Designing a nanobody against an AXH domain

The target is an AXH domain-containing protein from Bilateria.

Target sequence: MPHYPPHFLNGSIIAVANGTLKKVEDLTTEDFIESANLSHDLKINVSEVVQMVPITERDTVQLSFTVGPQKIQVTVESTLEHPFFVFNRGWSSYNPTQTLIRYKLKCCQLNIGDLCISLT

Starting nanobody, numbered sequentially along the chain: QVQLVESGGGLVQAGGSLRLSCAASGSISNVYSMGWYRQAPGKQRELVAAIRIRRPPKYADSVKGRFTISRDNAKNTVYLQMNSLKPGDTAVYYCNLQLLDTGGLQDYWGQGTQVTVSS

Predicted structure:
């Protein structure tokens, strides 16, 4: 599989704040916040989901987000199973059933208004 | 658009108790943390106590066992019960609210309430 990112696969090991190691399925909102607070090289990014349009013929979804302090709208095409980490709810995707199949990762349904968080 | 109103400060004798309240109003969603900081003259502002969602409360070592933080979610209010007060607890106490929006983690602060502990 040319694109099967190991950091989403259940059991994958992620380094978090203070060098502590956690499995990807055990990540919490606090892990993202504290890692950004403790690292000069990492910044938290927040994207609010504002639209989801399935592309049935491609088995994908067009996701639109409002990002950053200027609230710029960004649209991307994503797989249905791609997991996003949602503030205070955890891993979520457009199609949680497919996420469980592909990544062995239990997750919630992604919803309009969700705040997706990441580190860069 | 978030307003924090502290109350409950004042003058108290050593060994006494005070209860601080902080009511939050306005556009309150996606709260990460609520808590209390204090600043004594000539010192840096320091954390006293904080509540994060689904986590045990966090306390500064200097107040453990004497101070208790609690939250009333229905009122968007956080309380600090301060027992066995010492002169070293004299400071301005500030309420802090952290919430998440598309600009990241945002901090809001109250104006502060003076706590003075006399000998």
């Amino acid at each position: 599989m040319p694109h099967y990112p190991p950091h989403f696969l259940n059991g994958s090991i992620i380094a978090v704040a203070n060098g502590t190691l956690k499995k990807v399925e055990d990540l919490t909102t606090e892990d993202f916040i504290e890692s950004a607070n403790l690292s000069h090289d990492l910044k938290i990014n927040v994207s609010e989901v504002v639209q989801m349009v399935p592309i049935t013929e491609r088995d994908t979804v067009q996701l639109s987000f409002t990002v950053g302090p200027q609230k710029i709208q960004v649209t991307v095409e994503s797989t249905l199973e791609h997991p996003f980490f949602v503030f205070n709810r955890g891993w979520s995707s457009y199609n949680p059933t497919q996420t469980l199949i592909r990544y062995k990762l239990k997750c919630c349904q992604l919803n309009i208004g969700d705040l997706c968080i990441s580190l860069t | 658009q978030v307003q924090l109103v502290e109350s409950g400060g004042g003058l108290v004798q050593a060994g006494g108790s005070l209860r601080l309240s902080c009511a939050a109003s306005g556009s309150i969603s996606n709260v990460y943390s609520m808590g209390w900081y204090r600043q004594a003259p000539g010192k840096q502002r320091e954390l006293v106590a904080a509540i994060r969602i689904r986590r045990p409360p966090k306390y500064a070592d200097s107040v453990k066992g004497r101070f208790t933080i609690s939250r009333d979610n229905a009122k968007n209010t956080v309380y600090l019960q301060m027992n066995s007060l010492k002169p070293g607890d004299t400071a301005v106490y500030y309420c802090n609210l952290q919430l998440l929006d598309t600009g990241g983690l945002q901090d809001y602060w109250g104006q502060g309430t003076q706590v003075t502990v006399s000998s």

All structures and effects here come from computational prediction and may not match real binding.

1. Problem: Should I expect I53T/L100A to leave binding intact, or change it? Solution: Change it, much for the worse, with no reliable pose predicted. In the starting design, our first reference, CDR2's I53 rests on target N88 and CDR3's L100 on target V46, F87 and L115. Alanine probably covers that hydrophobic patch poorly, though either replacement could be responsible.

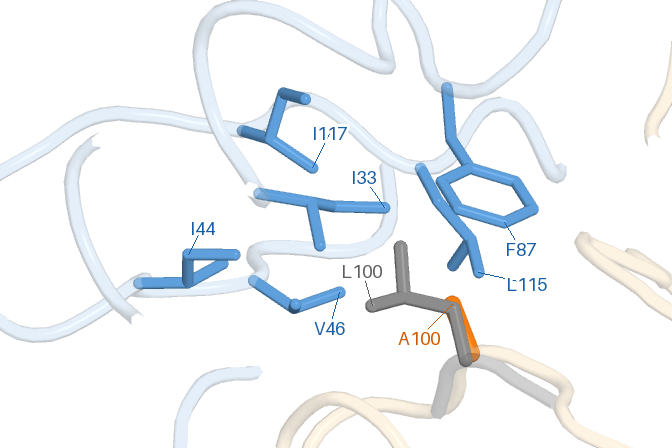
L100A near target V46, F87 and L115, with the old side chain gray, the new one orange and target residues blue. These views use one predicted model apiece and draw its polar contacts as dashes; the discussion ignores those that don't recur across predictions.

2. Problem: Is the N30T variant predicted to retain less affinity than the reference? Solution: Yes, far less. N30, in the binder's CDR1, lies against target F87 and L115, and threonine leaves the docking uncertain. Its branch close to the backbone may fit this spot badly.

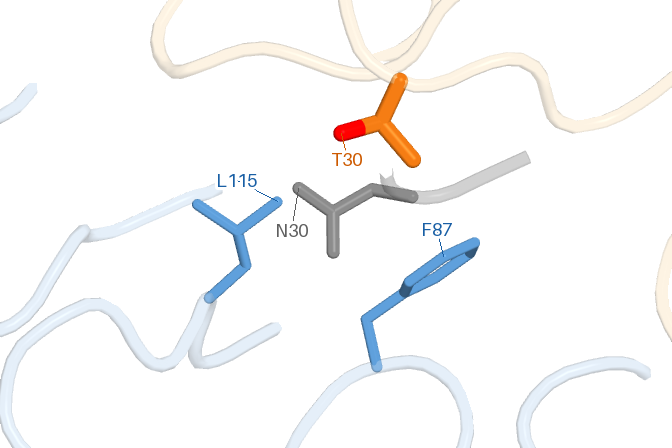
N30T beside target F87 and L115.

3. Problem: Does D101T/Q106E weaken predicted binding? Solution: Yes, it does. In CDR3, D101 grazes target V46 and L115, T101 grazes only V46, and position 106 makes no lasting contact either way. Binder R54 also loses its hydrogen bond to the target's N88 backbone, so the cost may be indirect.

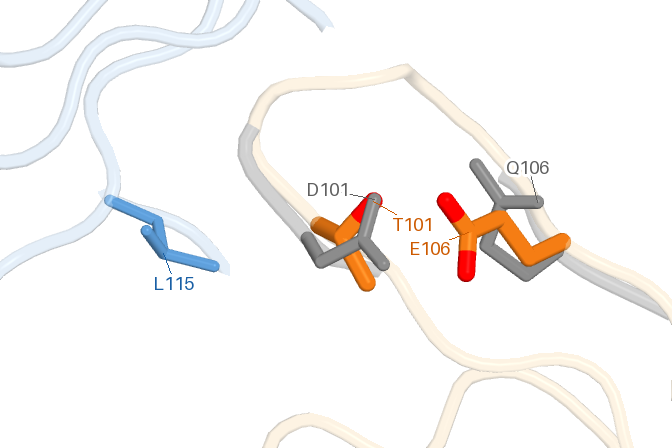
D101T/Q106E, with target L115.

4. Problem: Should I expect R54M/R55L to boost binding? Solution: No, expect little change. In CDR2, methionine cannot keep R54's hydrogen bond to target N88, while L55 leans on target E30 as arginine did. Binder R52's salt bridge to target E34 also disappears, suggesting that these polar links are dispensable here. The starting design remains the reference.

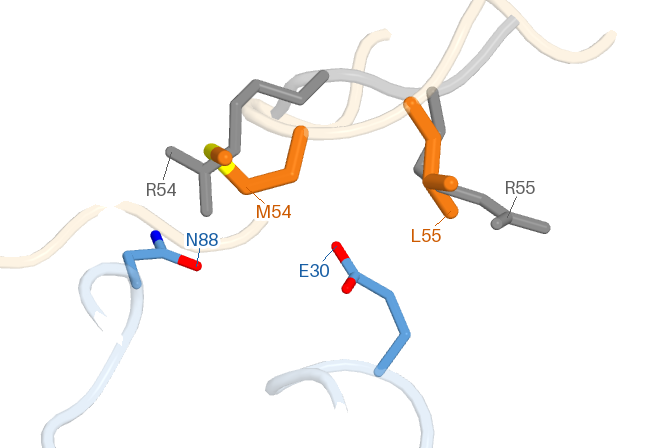
R54M/R55L near target E30 and N88.

5. Problem: Is Y32I/L105F predicted to preserve binding, or alter it? Solution: Alter it, for the worse. CDR1's Y32 nestles among target T29, E30, I33 and F87, and CDR3's L105 also meets I33. The variant has no dependable pose, perhaps because it loses a ring at 32 or adds too much bulk at 105.

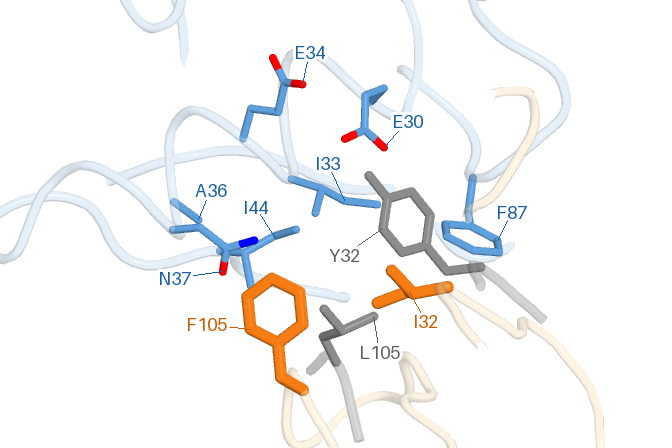
Y32I/L105F around target E30, I33 and F87.

6. Problem: Does the R54K/G103P variant retain less modelled affinity than the reference? Solution: Yes, much less, and its placement is unclear. Binder R54 bonds to the target's N88 backbone, while G103 skims target G68 and P69. Since variant 4 tolerates losing R54, I suspect proline, which restricts the CDR3 backbone where glycine leaves it free.

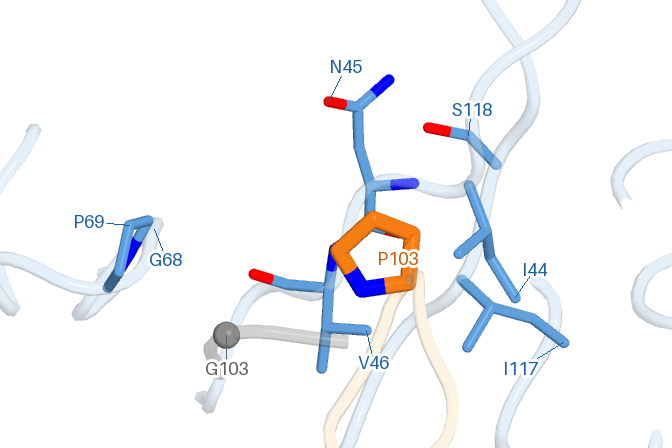
G103P laid onto the reference pose, near target G68 and P69.

7. Problem: Does I53L/T102L weaken binding in the prediction? Solution: No, it strengthens it, and this becomes the reference. Binder L53 keeps the contact with target N88. In CDR3, L102 gives up threonine's hydrogen bonds to target G68 but spreads across target V46, S47, T66, G68 and K71. Broader packing plausibly outweighs those bonds and the loss of binder R52's salt bridge, though the two replacements are not tested separately.

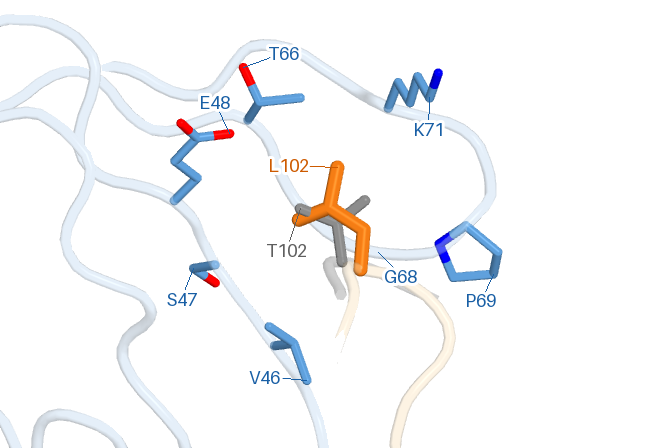
T102L among target V46, S47, T66, G68 and K71.

8. Problem: Should I expect Y32W/L102Q to boost binding? Solution: No, expect a steep decline. Binder W32 touches the same residues as tyrosine. Q102 gains hydrogen bonds to target E48, T66 and G68 but leaves V46 and S47, and binder V31 loses its backbone bond to target N88. The contacts do not single out a cause, but extra hydrogen bonds evidently guarantee nothing.

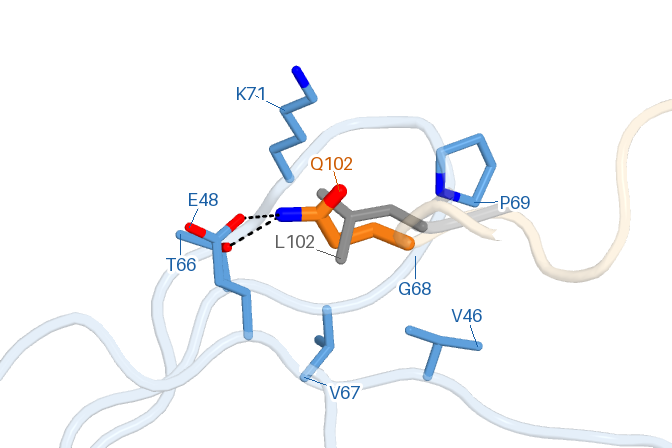
L102Q near target E48, T66 and G68.

9. Problem: Should I expect V31F/L100M to leave binding intact, or change it? Solution: Leave it about intact, so the reference stays. Binder position 31 bonds to target N88 through its backbone, which phenylalanine does equally well. M100 keeps target V46, F87 and L115 and adds I33, so a flexible hydrophobic chain also seems to suit this patch.

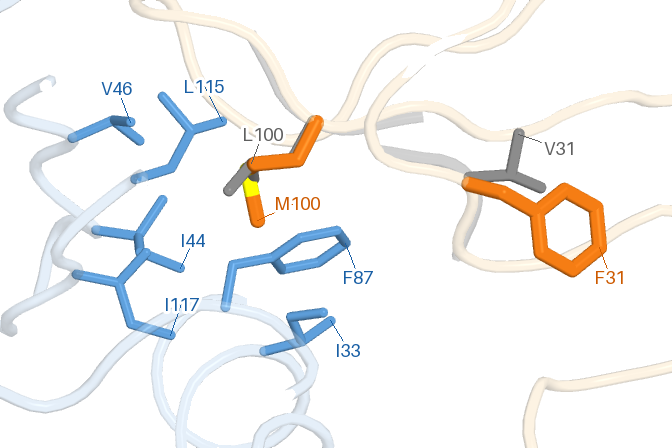
V31F/L100M, with target I33, V46, F87 and L115.

10. Problem: Is the Y32N variant expected to hold less affinity than the reference? Solution: Yes, far less. Binder Y32 spans target T29, E30, I33 and F87, whereas asparagine reaches only F87. This lone replacement suggests that the site needs the ring's broad surface.

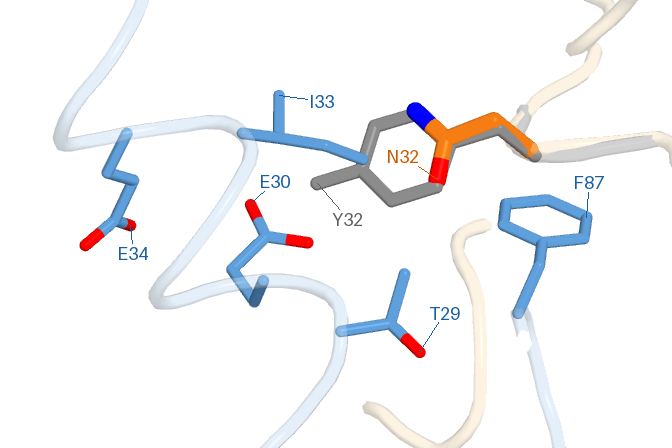
Y32N facing target T29, E30, I33 and F87.

11. Problem: Does N30Y weaken computed binding? Solution: Yes, severely, and no trustworthy pose emerges. A ring might seem a natural partner for target F87 and L115, but the space that binder N30 occupies may be too tight for it. With variant 2, this points to a need for a particular shape.

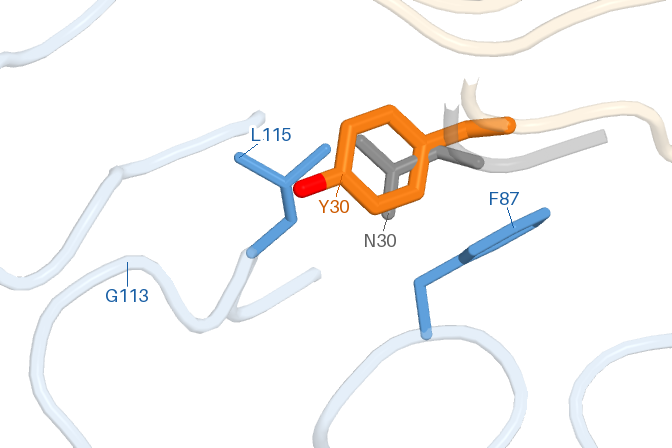
N30Y beside target F87 and L115.

12. Problem: Should I expect L53T to boost binding? Solution: No, expect much the same, and L53 is kept. Threonine sits against target N88 just as leucine does. Tolerance at binder position 53 makes L100A the likelier cause of the drop in variant 1, although the background differs.

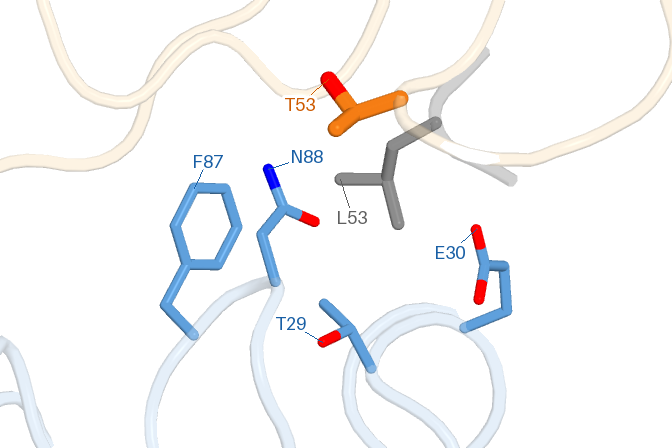
L53T near target F87 and N88.

13. Problem: Is N30L/Y32H predicted to keep binding as it is, or change it? Solution: Change it, greatly for the worse, with no settled pose. Binder N30 and Y32 both meet target F87. Leucine drops N30's polar amide and histidine offers a smaller ring than tyrosine, so either could upset CDR1's fit.

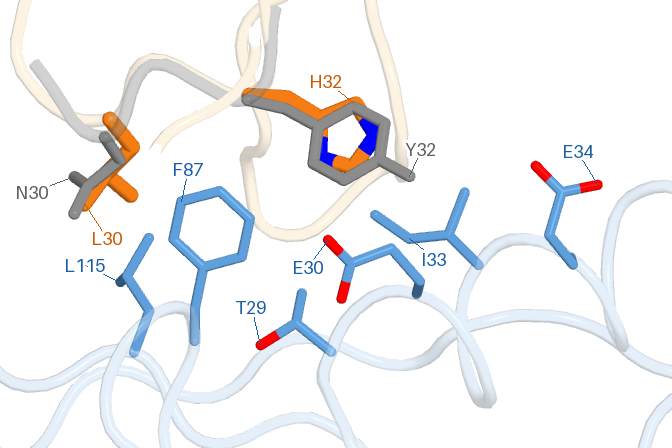
N30L/Y32H laid onto the reference pose, around target I33, F87 and L115.

14. Problem: Does the Y32F/L102R variant retain less predicted affinity than the reference? Solution: Yes, much less, and it finds no convincing pose. Binder Y32 loses only its hydroxyl, while arginine brings a positive charge where L102 meets target V46 and K71. Repulsion from that lysine is plausible, but the hydroxyl may matter too.

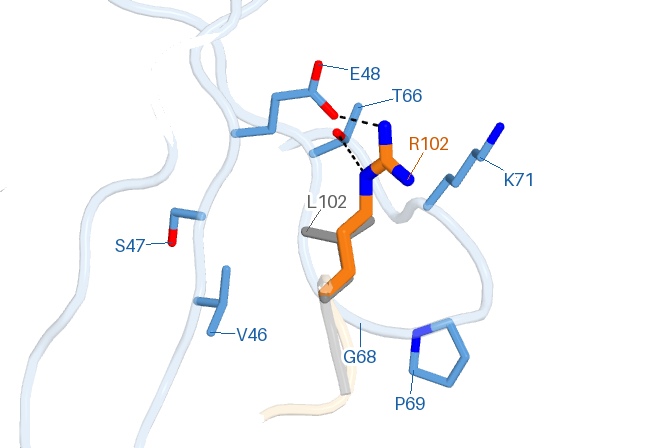
L102R near target V46, T66 and K71.

15. Problem: Does L53V/G104R weaken modelled binding? Solution: No, it looks about unaffected, but the nanobody docks differently. Binder V53 loses steady contact with target N88, and R104 meets target V76, whereas glycine brushed V46. The tie therefore says little about the original site, and the reference stands.

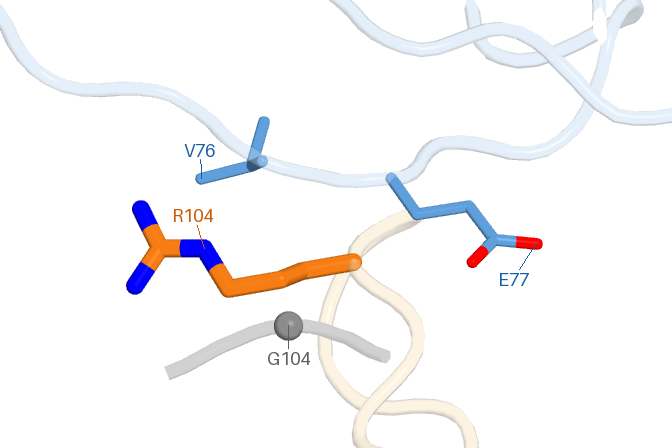
G104R near target V76 and E77, with the old binder laid onto the new pose.

16. Problem: Should I expect D101N/G103L to boost binding? Solution: No, expect a large decline, with the pose in doubt. Binder D101 and G103 only skim target V46 and P69, respectively, so lost contacts explain little. Removing the charge or adding leucine's bulk may disturb CDR3's shape.

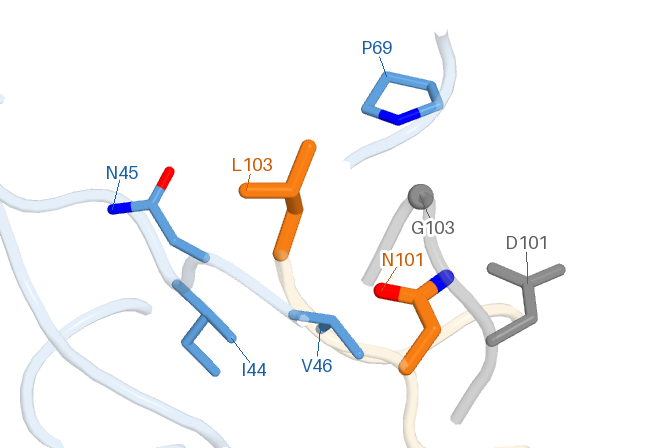
D101N/G103L laid onto the reference pose, near target V46 and P69.

17. Problem: Should I expect L100I/G103N to leave binding intact, or change it? Solution: Change it, for the better, giving a new reference. Binder I100 trades target L115 for I33 while keeping V46 and F87, and N103 settles against target P69. Binder Y32 and Q98 gain hydrogen bonds to target E34 and N37, respectively, and binder L53 reaches target F87. Meanwhile, binder V31 loses its backbone bond and L102 leaves target V46 and G68. The interface seems to reseat, and neither replacement can take sole credit.

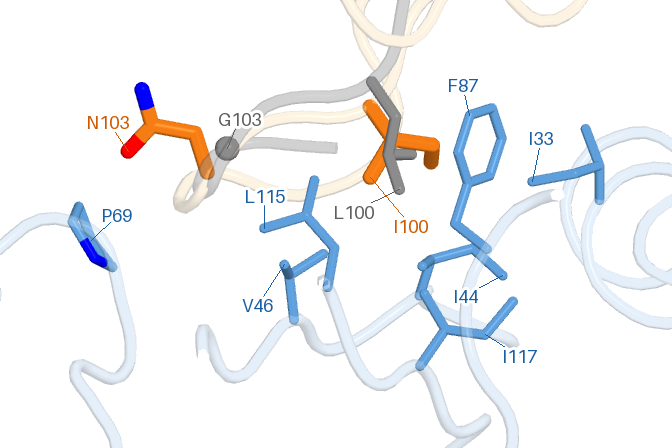
L100I/G103N with target I33, V46, P69 and F87.

18. Problem: Is the R55N variant predicted to retain less affinity than the reference? Solution: No, it holds more and is carried forward. By now, binder R55 has a salt bridge with target E30 and a hydrogen bond to target T28. Asparagine exchanges these for a hydrogen bond to E30, and binder L53 gains contact with target T29. The shorter side chain may let CDR2 sit closer.

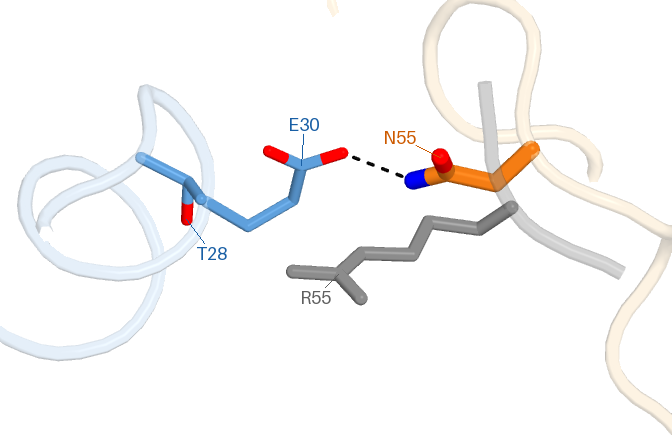
R55N beside target T28 and E30.

Variant 18 is the best overall, carrying I53L/R55N/L100I/T102L/G103N. It has a confidently modelled interface and is predicted to bind far better than the starting design.

Final sequence: QVQLVESGGGLVQAGGSLRLSCAASGSISNVYSMGWYRQAPGKQRELVAAIRLRNPPKYADSVKGRFTISRDNAKNTVYLQMNSLKPGDTAVYYCNLQLIDLNGLQDYWGQGTQVTVSS

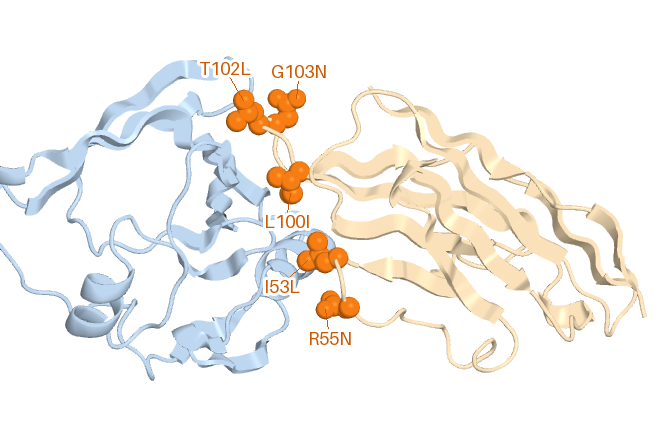
The final complex, with the target pale blue, the binder pale orange and the replaced side chains as orange spheres.

The predictions favor a binder that covers the target's hydrophobic I33, V46 and F87. That calls for a sizeable nonpolar residue at binder position 100, here isoleucine, flanked by N30 against target F87 and L115 and by Y32, whose ring meets target I33 and F87 while it hydrogen-bonds to E34. In CDR3, the favored combination also puts leucine at 102 against target T66 and K71, asparagine at 103 against target P69, and leucine at 105 against target I33 and I44.

Around this core, binder N55, R52 and Q98 supply polar partners for target E30, E34 and N37, respectively, with neutral asparagine favored over arginine at 55. Binder positions 31, 53 and 54 appear more forgiving.

The predictions argue most clearly against threonine or tyrosine at binder position 30 and asparagine at 32, and every variant altering either position fares worse. Alanine at 100, glutamine or arginine at 102, proline or leucine at 103, and changes to D101 also look risky, though each is seen only alongside another replacement.